Client: The target is a bacterial sensory box histidine kinase/response regulator.

Target sequence: MPNKPLKIMLIDDEDIVGKRLKPALEKTGDLVETFQDGEQALARFNEMPFDIVVTDIRMEKMDGIEILEKVLARSSTTKVIIITGYATVEIAREALSKGAFDFIAKPFKPVDLREIIKRASKELGC

Starting binder: PLSDDERRARSFRELLEVRDEARRLGLPAAIWLVTTMLEDMREGRVSAQEAEAFLQFAQDEVRRSRARQAAEAAQ

Predicted structure:
Amino acid sequence: MPNKPLKIMLIDDEDIVGKRLKPALEKTGDLVETFQDGEQALARFNEMPFDIVVTDIRMEKMDGIEILEKVLARSSTTKVIIITGYATVEIAREALSKGAFDFIAKPFKPVDLREIIKRASKELGC
Amino acid sequence: PLSDDERRARSFRELLEVRDEARRLGLPAAIWLVTTMLEDMREGRVSAQEAEAFLQFAQDEVRRSRARQAAEAAQ
């Protein structure tokens, strides 16, 4: 049985990623907010709690390591999942050492990301 | 007016064309994400409305990328 909806933040500077993944992730009843800019995402994070943050590791202005660090500095319960680009898997493994819950490499299917989110939600007590 | 099945079939055909153009332009995110949409549509997991909305965004993405590459080639 599903518990209460998760609040999920999705950060990727390529618009098509959010446009594809948000509807796919919301099919399970979760609430997804998408951002193409890390600074705007962090400002939103400061306004309300999120259960899960999914962020690309490589973005123009603010990388996913910075997002990870700032999210974990503000919330001890939020789970951060890293999306890695085609050539950045080693940096994603470094993010795990800094407290990221998991990573997933592009290209991936939406169902694969949902499974990681499901695992993260179990650690939240859902 | 087209049925939901006819709308999905048209969107599927047009997404195949979008993916072909994305391959010609070398757009890995578009190739990736259009492929996932086509797969979900084959499995019956996508409404006609969702398919049409994504098709519009994917067409716009490819159009913008083509224009950018043409401008770069003219420099």
């Amino acid at each position: 049985m599903p518990n209460k909806p998760l609040k999920i933040m999705l950060i990727d500077d390529e618009d098509i990623v959010g446009k594809r993944l948000k509807p796919a992730l919301e099919k399970t009843g979760d609430l997804v907010e998408t951002f193409q800019d890390g600074e705007q995402a962090l400002a939103r994070f400061n306004e309300m709690p999120f259960d899960i943050v999914v962020t690309d590791i490589r973005m123009e202005k603010m990388d996913g390591i910075e997002i990870l660090e700032k999210v974990l500095a503000r919330s001890s319960t939020t789970k951060v999942i890293i999306i890695t680009g085609y050539a950045t898997v080693e940096i994603a493994r470094e993010a795990l050492s800094k407290g990221a819950f998991d990573f997933i490499a592009k290209p991936f299917k939406p169902v694969d990301l949902r499974e990681i989110i499901k695992r993260a939600s179990k650690e939240l007590g859902c | 007016p087209l049925s939901d099945d006819e709308r999905r079939a048209r969107s599927f055909r047009e997404l195949l064309e979008v993916r072909d153009e994305a391959r010609r332009l070398g757009l890995p995110a578009a190739i990736w994400l259009v492929t996932t949409m086509l797969e979900d549509m084959r499995e019956g997991r996508v409404s006609a409305q969702e398919a049409e909305a994504f098709l519009q965004f994917a067409q716009d993405e490819v159009r913008r990328s083509r224009a950018r590459q043409a401008a770069e080639a003219a420099q």

Consultant: The structures are computed rather than measured, so every effect on binding is a prediction too.

Client: Say we engineer Asp40Tyr + Arg45Trp into the binder. Asp40 forms a salt bridge with target Arg20, and Arg45 has a backbone hydrogen bond to target Lys27. Gain, loss, or no real change?

Consultant: A large predicted loss. The variant has no reliable bound position. Trading a salt bridge for aromatic bulk may be responsible, though the two swaps can't be separated.

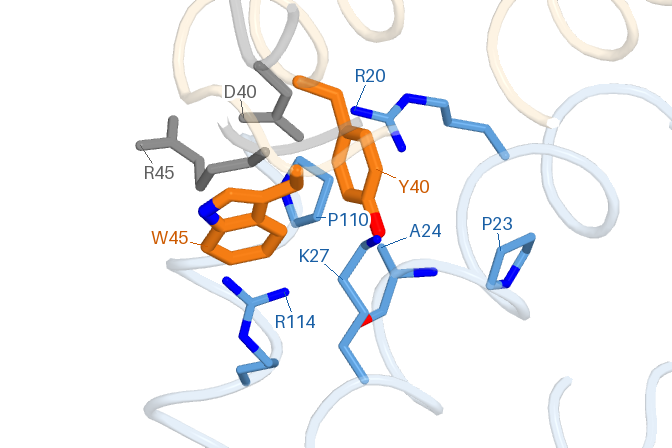
Asp40Tyr + Arg45Trp overlaid on the earlier pose, with old side chains gray, new ones orange, and target residues, including Arg20 and Lys27, blue. These views use one predicted model apiece and draw its polar contacts as dashes; only those that persist from model to model count as bonds in the text.

Client: Binder Ala58 only grazes target Ile16. Could Ala58Met weaken the interaction?

Consultant: Yes, it is predicted to weaken it greatly, and no convincing complex emerges. There is probably too little room here for a long side chain.

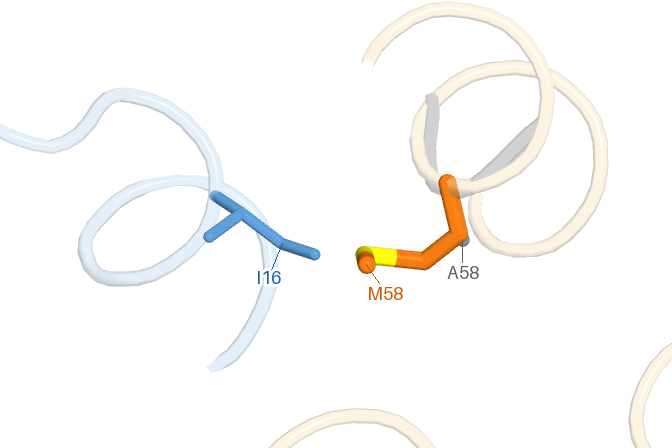
Ala58Met overlaid on the earlier pose, beside target Ile16.

Client: Binder Phe54 rests against target Ile16 and Arg20, and Phe57 against target Lys19. Which way does binding move with Phe54Asp + Phe57Leu?

Consultant: Sharply downward in the prediction, with the binder's placement uncertain. I suspect the cost of putting a charge against nonpolar Ile16, but the leucine may contribute.

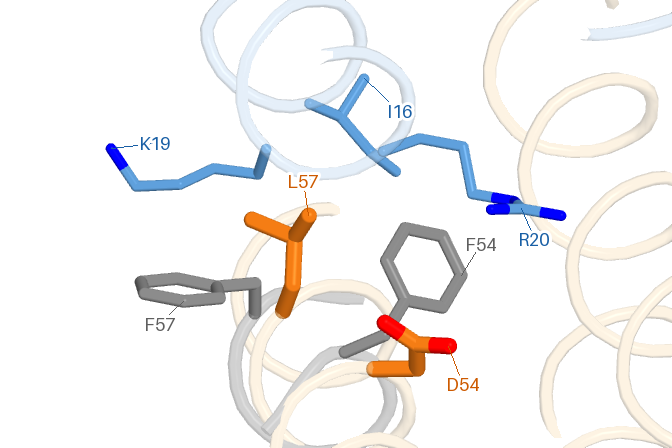
Phe54Asp + Phe57Leu on the earlier pose, with target Ile16, Lys19 and Arg20.

Client: Binder Thr36 makes side-chain and backbone hydrogen bonds with target Arg20 and touches target Pro110. Is Thr36Met a gain, a loss, or neither?

Consultant: A heavy computed loss, with no dependable docking. Methionine lacks threonine's hydroxyl, which likely helps hold Arg20 in place. The starting binder remains the current lead.

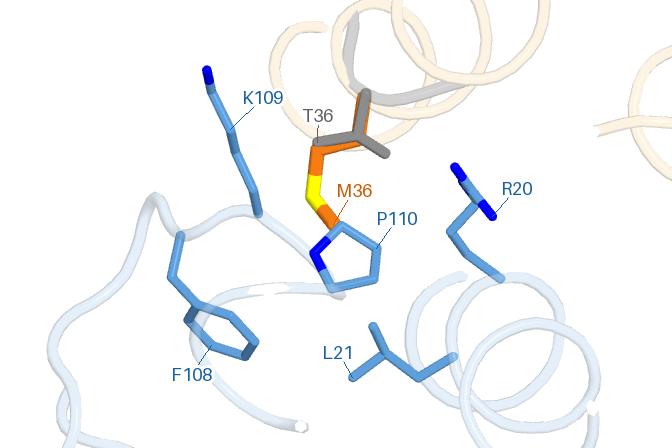
Thr36Met on the earlier pose, near target Arg20, Lys109 and Pro110.

Client: Binder Glu61 has no lasting contact with the target. Could Glu61Tyr weaken binding?

Consultant: Unlikely; it is predicted to strengthen it greatly. Tyr61 hydrogen-bonds to target Glu14 and lies against both Glu14 and Ile16, while binder Arg64 gains a salt bridge to target Asp15. Tyrosine seems to suit this patch, offering a ring for the isoleucine and a hydroxyl for an acid that glutamate would tend to repel. This becomes the current lead.

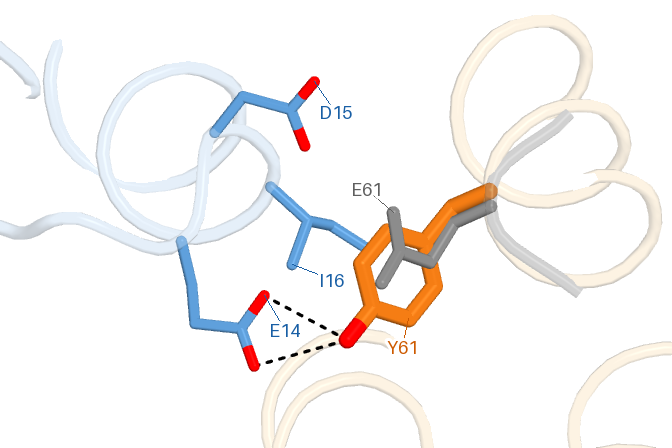
Glu61Tyr with target Glu14, Asp15 and Ile16.

Client: On that lead, the next step is Asp40Glu, at the salt bridge to target Arg20. What is the direction of any change?

Consultant: Steeply downward, as modelled, and the binder finds no clear seat. The charge is unchanged and the side chain just one carbon longer, which suggests that the bridge depends on exact reach.

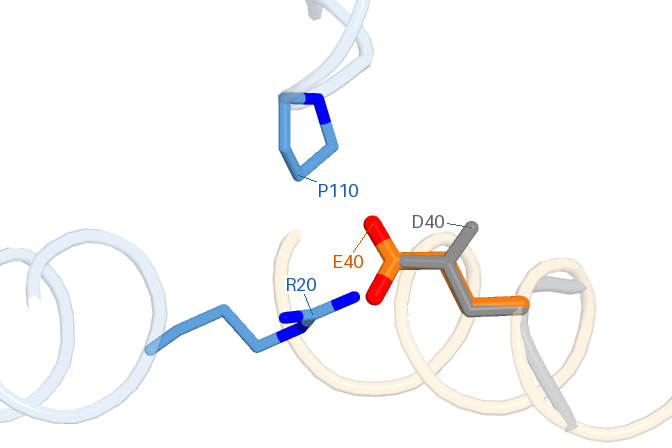
Asp40Glu on the earlier pose, with target Arg20 and Pro110.

Client: Binder Met37 lies against target Arg20. Say we introduce Met37Gln: gain, loss, or little change?

Consultant: A large predicted loss. Gln37 still touches Arg20 and even hydrogen-bonds to it, but the binder shifts on the target. Methionine's nonpolar packing may support the original arrangement in a way the new bond can't replace.

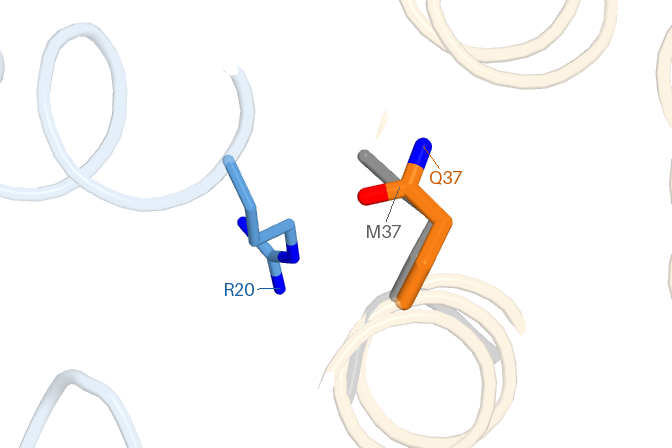
Met37Gln beside target Arg20.

Client: In the current lead, Phe54 touches target Ile16 and Arg20, and Phe57 touches target Asp15, Ile16 and Lys19. Could Phe54His + Phe57Val weaken the interaction?

Consultant: Yes, severe weakening is expected, with no trustworthy bound arrangement. Both side chains shrink and one turns polar, so they probably cover Ile16 less well.

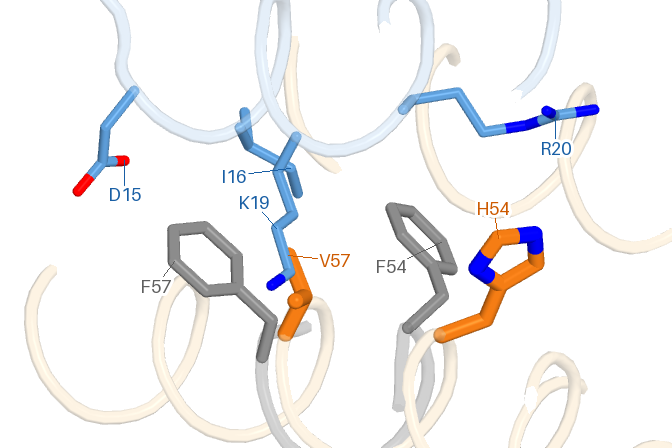
Phe54His + Phe57Val on the earlier pose, with target Asp15, Ile16, Lys19 and Arg20.

Client: Gln56Asp + Phe57His changes that same Phe57, along with binder Gln56, which has no consistent target contact. Which way does binding go?

Consultant: Upward: predicted binding improves, and both swaps join the current lead. His57 touches only target Lys19, and Asp56 stays off the target. Position 57 apparently doesn't need phenylalanine, but the contacts don't explain the gain, and neither swap can be credited alone.

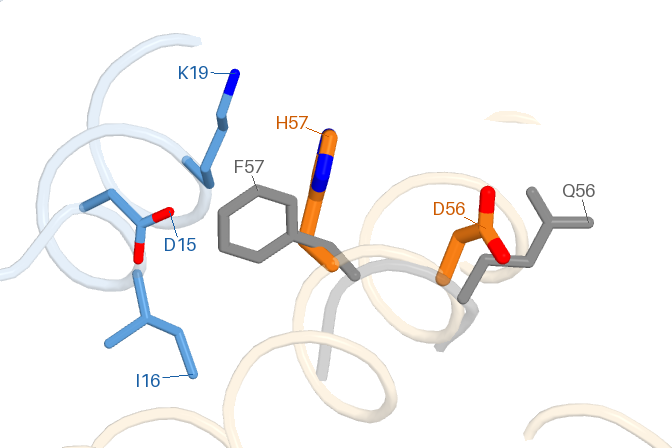
Gln56Asp + Phe57His with target Asp15, Ile16 and Lys19.

Client: Binder Trp32 lies across target Lys106, Pro107 and Phe108, and hydrogen-bonds to the Phe108 backbone. Gain, loss, or no real change for Trp32Tyr?

Consultant: A large loss in modelled binding. Tyr32 keeps Lys106 and Pro107 but loses both the packing and the bond to Phe108. Tryptophan's broader ring and its NH donor appear to fit this loop in a way tyrosine can't match.

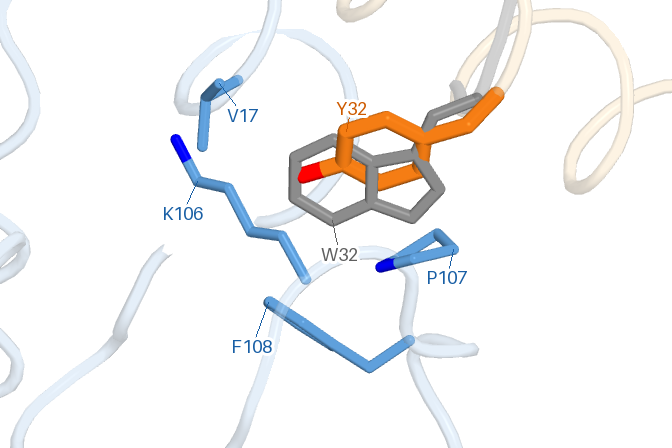
Trp32Tyr with target Lys106, Pro107 and Phe108.

Client: Binder Arg45 has its backbone hydrogen bond to target Lys27, while binder Ala53 makes no regular contact. Could Arg45Glu + Ala53Asp weaken binding?

Consultant: Unlikely; the prediction is stronger binding, and the current lead takes both swaps. Glu45 keeps the backbone bond, and Asp53 gains no steady partner. Added negative charge may complement the target's Lys19, Arg20 and Lys27 at a distance, though no new contact confirms that or singles out either swap.

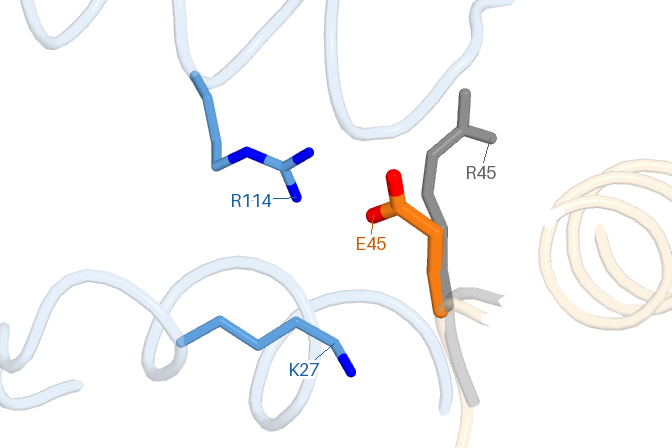
Arg45Glu with target Lys27 and Arg114.

Client: What direction do you expect for Phe54Ser + Ala58Arg? Binder Phe54 sits against target Ile16 and Arg20, and Ala58 just brushes that isoleucine.

Consultant: Far downward in predicted binding, without a well-defined complex. Serine probably leaves a hollow where the ring was, while arginine may crowd a tight spot. Either could be enough.

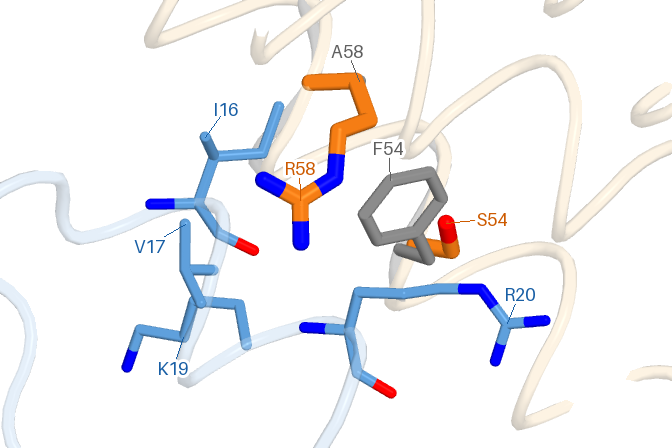
Phe54Ser + Ala58Arg on the earlier pose, with target Ile16, Val17, Lys19 and Arg20.

Client: Say we put Thr36Met into the current lead, where Thr36 still bonds to target Arg20 and touches target Pro110. Gain, loss, or neither in this background?

Consultant: Again a large predicted loss. Met36 rests on target Lys109, giving up Arg20 and Pro110, and binder Glu50 loses its contact with target Pro23. The same result in two backgrounds suggests a need for threonine's compact shape and hydrogen bonding.

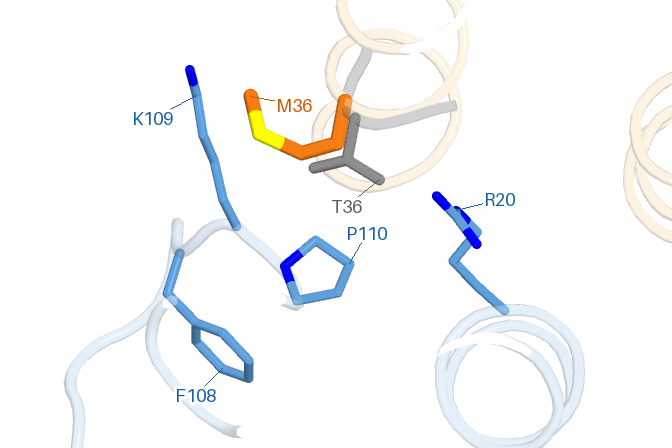
Thr36Met with target Arg20, Phe108, Lys109 and Pro110.

Client: Binder Glu45 has the backbone bond to target Lys27, and Tyr61 bonds to target Glu14 while covering it and Ile16. Could Glu45Asp + Tyr61Lys weaken the interaction?

Consultant: Yes, it is expected to weaken it. Yet Asp45 adds a salt bridge to Lys27, Lys61 forms one with Glu14 and still touches Ile16, and binder Asp60 no longer sits near the like charge of target Asp15. Perhaps exposed salt bridges, which compete with water, don't make up for the tyrosine ring, but this step doesn't isolate that swap.

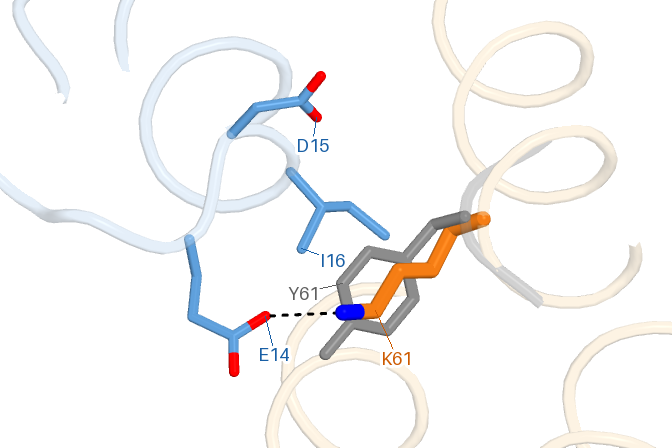
Tyr61Lys with target Glu14, Asp15 and Ile16.

Client: Binder Ala58 lightly touches target Ile16, and Arg64 pairs with target Asp15. Which way does Ala58Glu + Arg64Leu move binding?

Consultant: Strongly downward, by prediction, leaving the bound position unresolved. Leucine can't keep the salt bridge, and glutamate brings bulk and charge next to Ile16. Both plausibly hurt.

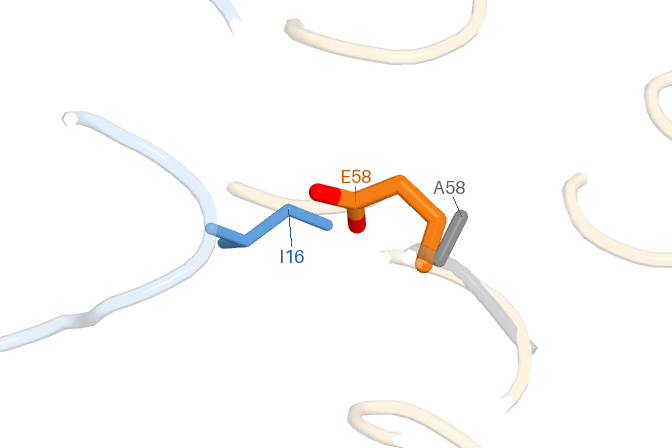
Ala58Glu on the earlier pose, beside target Ile16.

Client: In the current lead, Pro28 scarcely reaches target Tyr86, and Phe54 meets target Ile16 and Arg20. Is Pro28Arg + Phe54Trp a gain, a loss, or no real change?

Consultant: A large computed loss. Arg28 finds no stable partner. Trp54 keeps the old contacts and adds target Lys19, but binder Glu50 leaves target Pro23 and binder Asp60 moves away from target Asp15. The larger ring may nudge its helix out of place, or losing proline may disturb the neighboring helix.

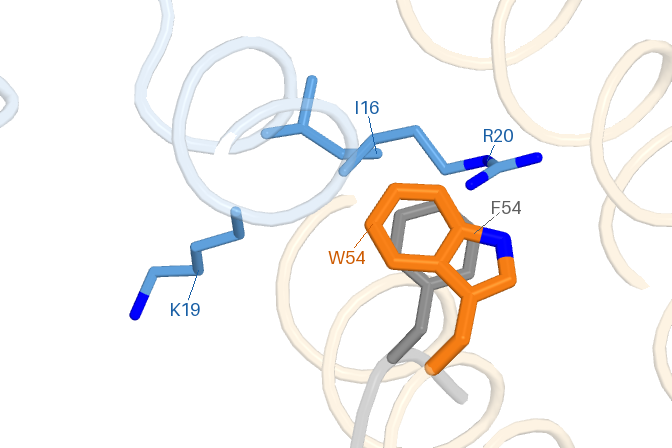
Phe54Trp with target Ile16, Lys19 and Arg20.

Client: Binder Leu33 nestles among target Ile16, Val17 and Arg20, and His57 leans on target Lys19. Could Leu33Trp + His57Asp weaken binding?

Consultant: Yes, weaker binding is predicted. Trp33 keeps leucine's partners and also reaches target Leu21, Phe108 and Pro110, and Asp57 still touches Lys19. However, binder Trp32 loses target Lys106. The added bulk may displace that neighbor, although the aspartate could share the blame.

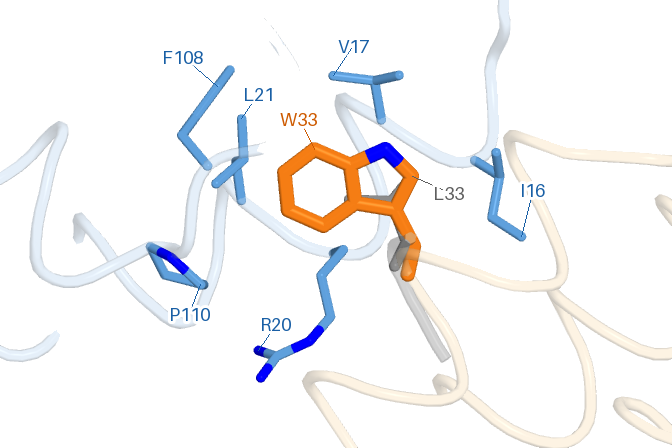
Leu33Trp with target Ile16, Val17, Arg20, Leu21, Phe108 and Pro110.

Client: Which design comes out best overall?

Consultant: The one carrying Arg45Glu + Ala53Asp + Gln56Asp + Phe57His + Glu61Tyr. It is predicted to bind far better than the start, and its interface is modelled with confidence.

Final sequence: PLSDDERRARSFRELLEVRDEARRLGLPAAIWLVTTMLEDMREGEVSAQEAEDFLDHAQDYVRRSRARQAAEAAQ

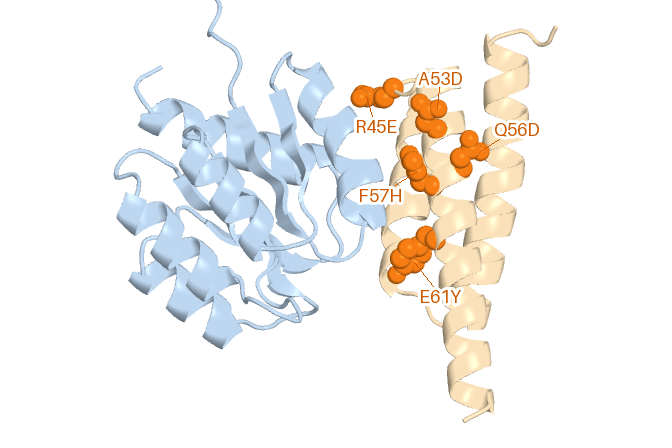
The whole final complex, with the target pale blue, the binder pale orange, and side chains that differ from the start as orange spheres.

Client: So what does this target want from a binder?

Consultant: The predictions favor a close nonpolar fit around target Ile16 and Arg20, supplied by binder Leu33, Met37 and Phe54, with a small alanine at 58. They favor short polar partners for that arginine, namely binder Thr36 and Asp40, and tryptophan at 32 against the target loop from Lys106 to Phe108.

At the edges, tyrosine at 61 gives the clearest predicted gain, meeting target Glu14 and Ile16 while binder Arg64 pairs with target Asp15. Binder Glu45 and Glu50 hold target Lys27. Histidine at 57 and acids at 45, 53 and 56 are favored, though the evidence comes only from paired swaps.

The predictions argue against lengthening binder residues 36, 40 or 58, putting glutamine at 37, or shrinking the ring at 32. Every variant that replaces Phe54 also fares much worse, albeit always alongside another swap. Extra contacts alone are a poor guide, since several variants gain them and still lose predicted binding.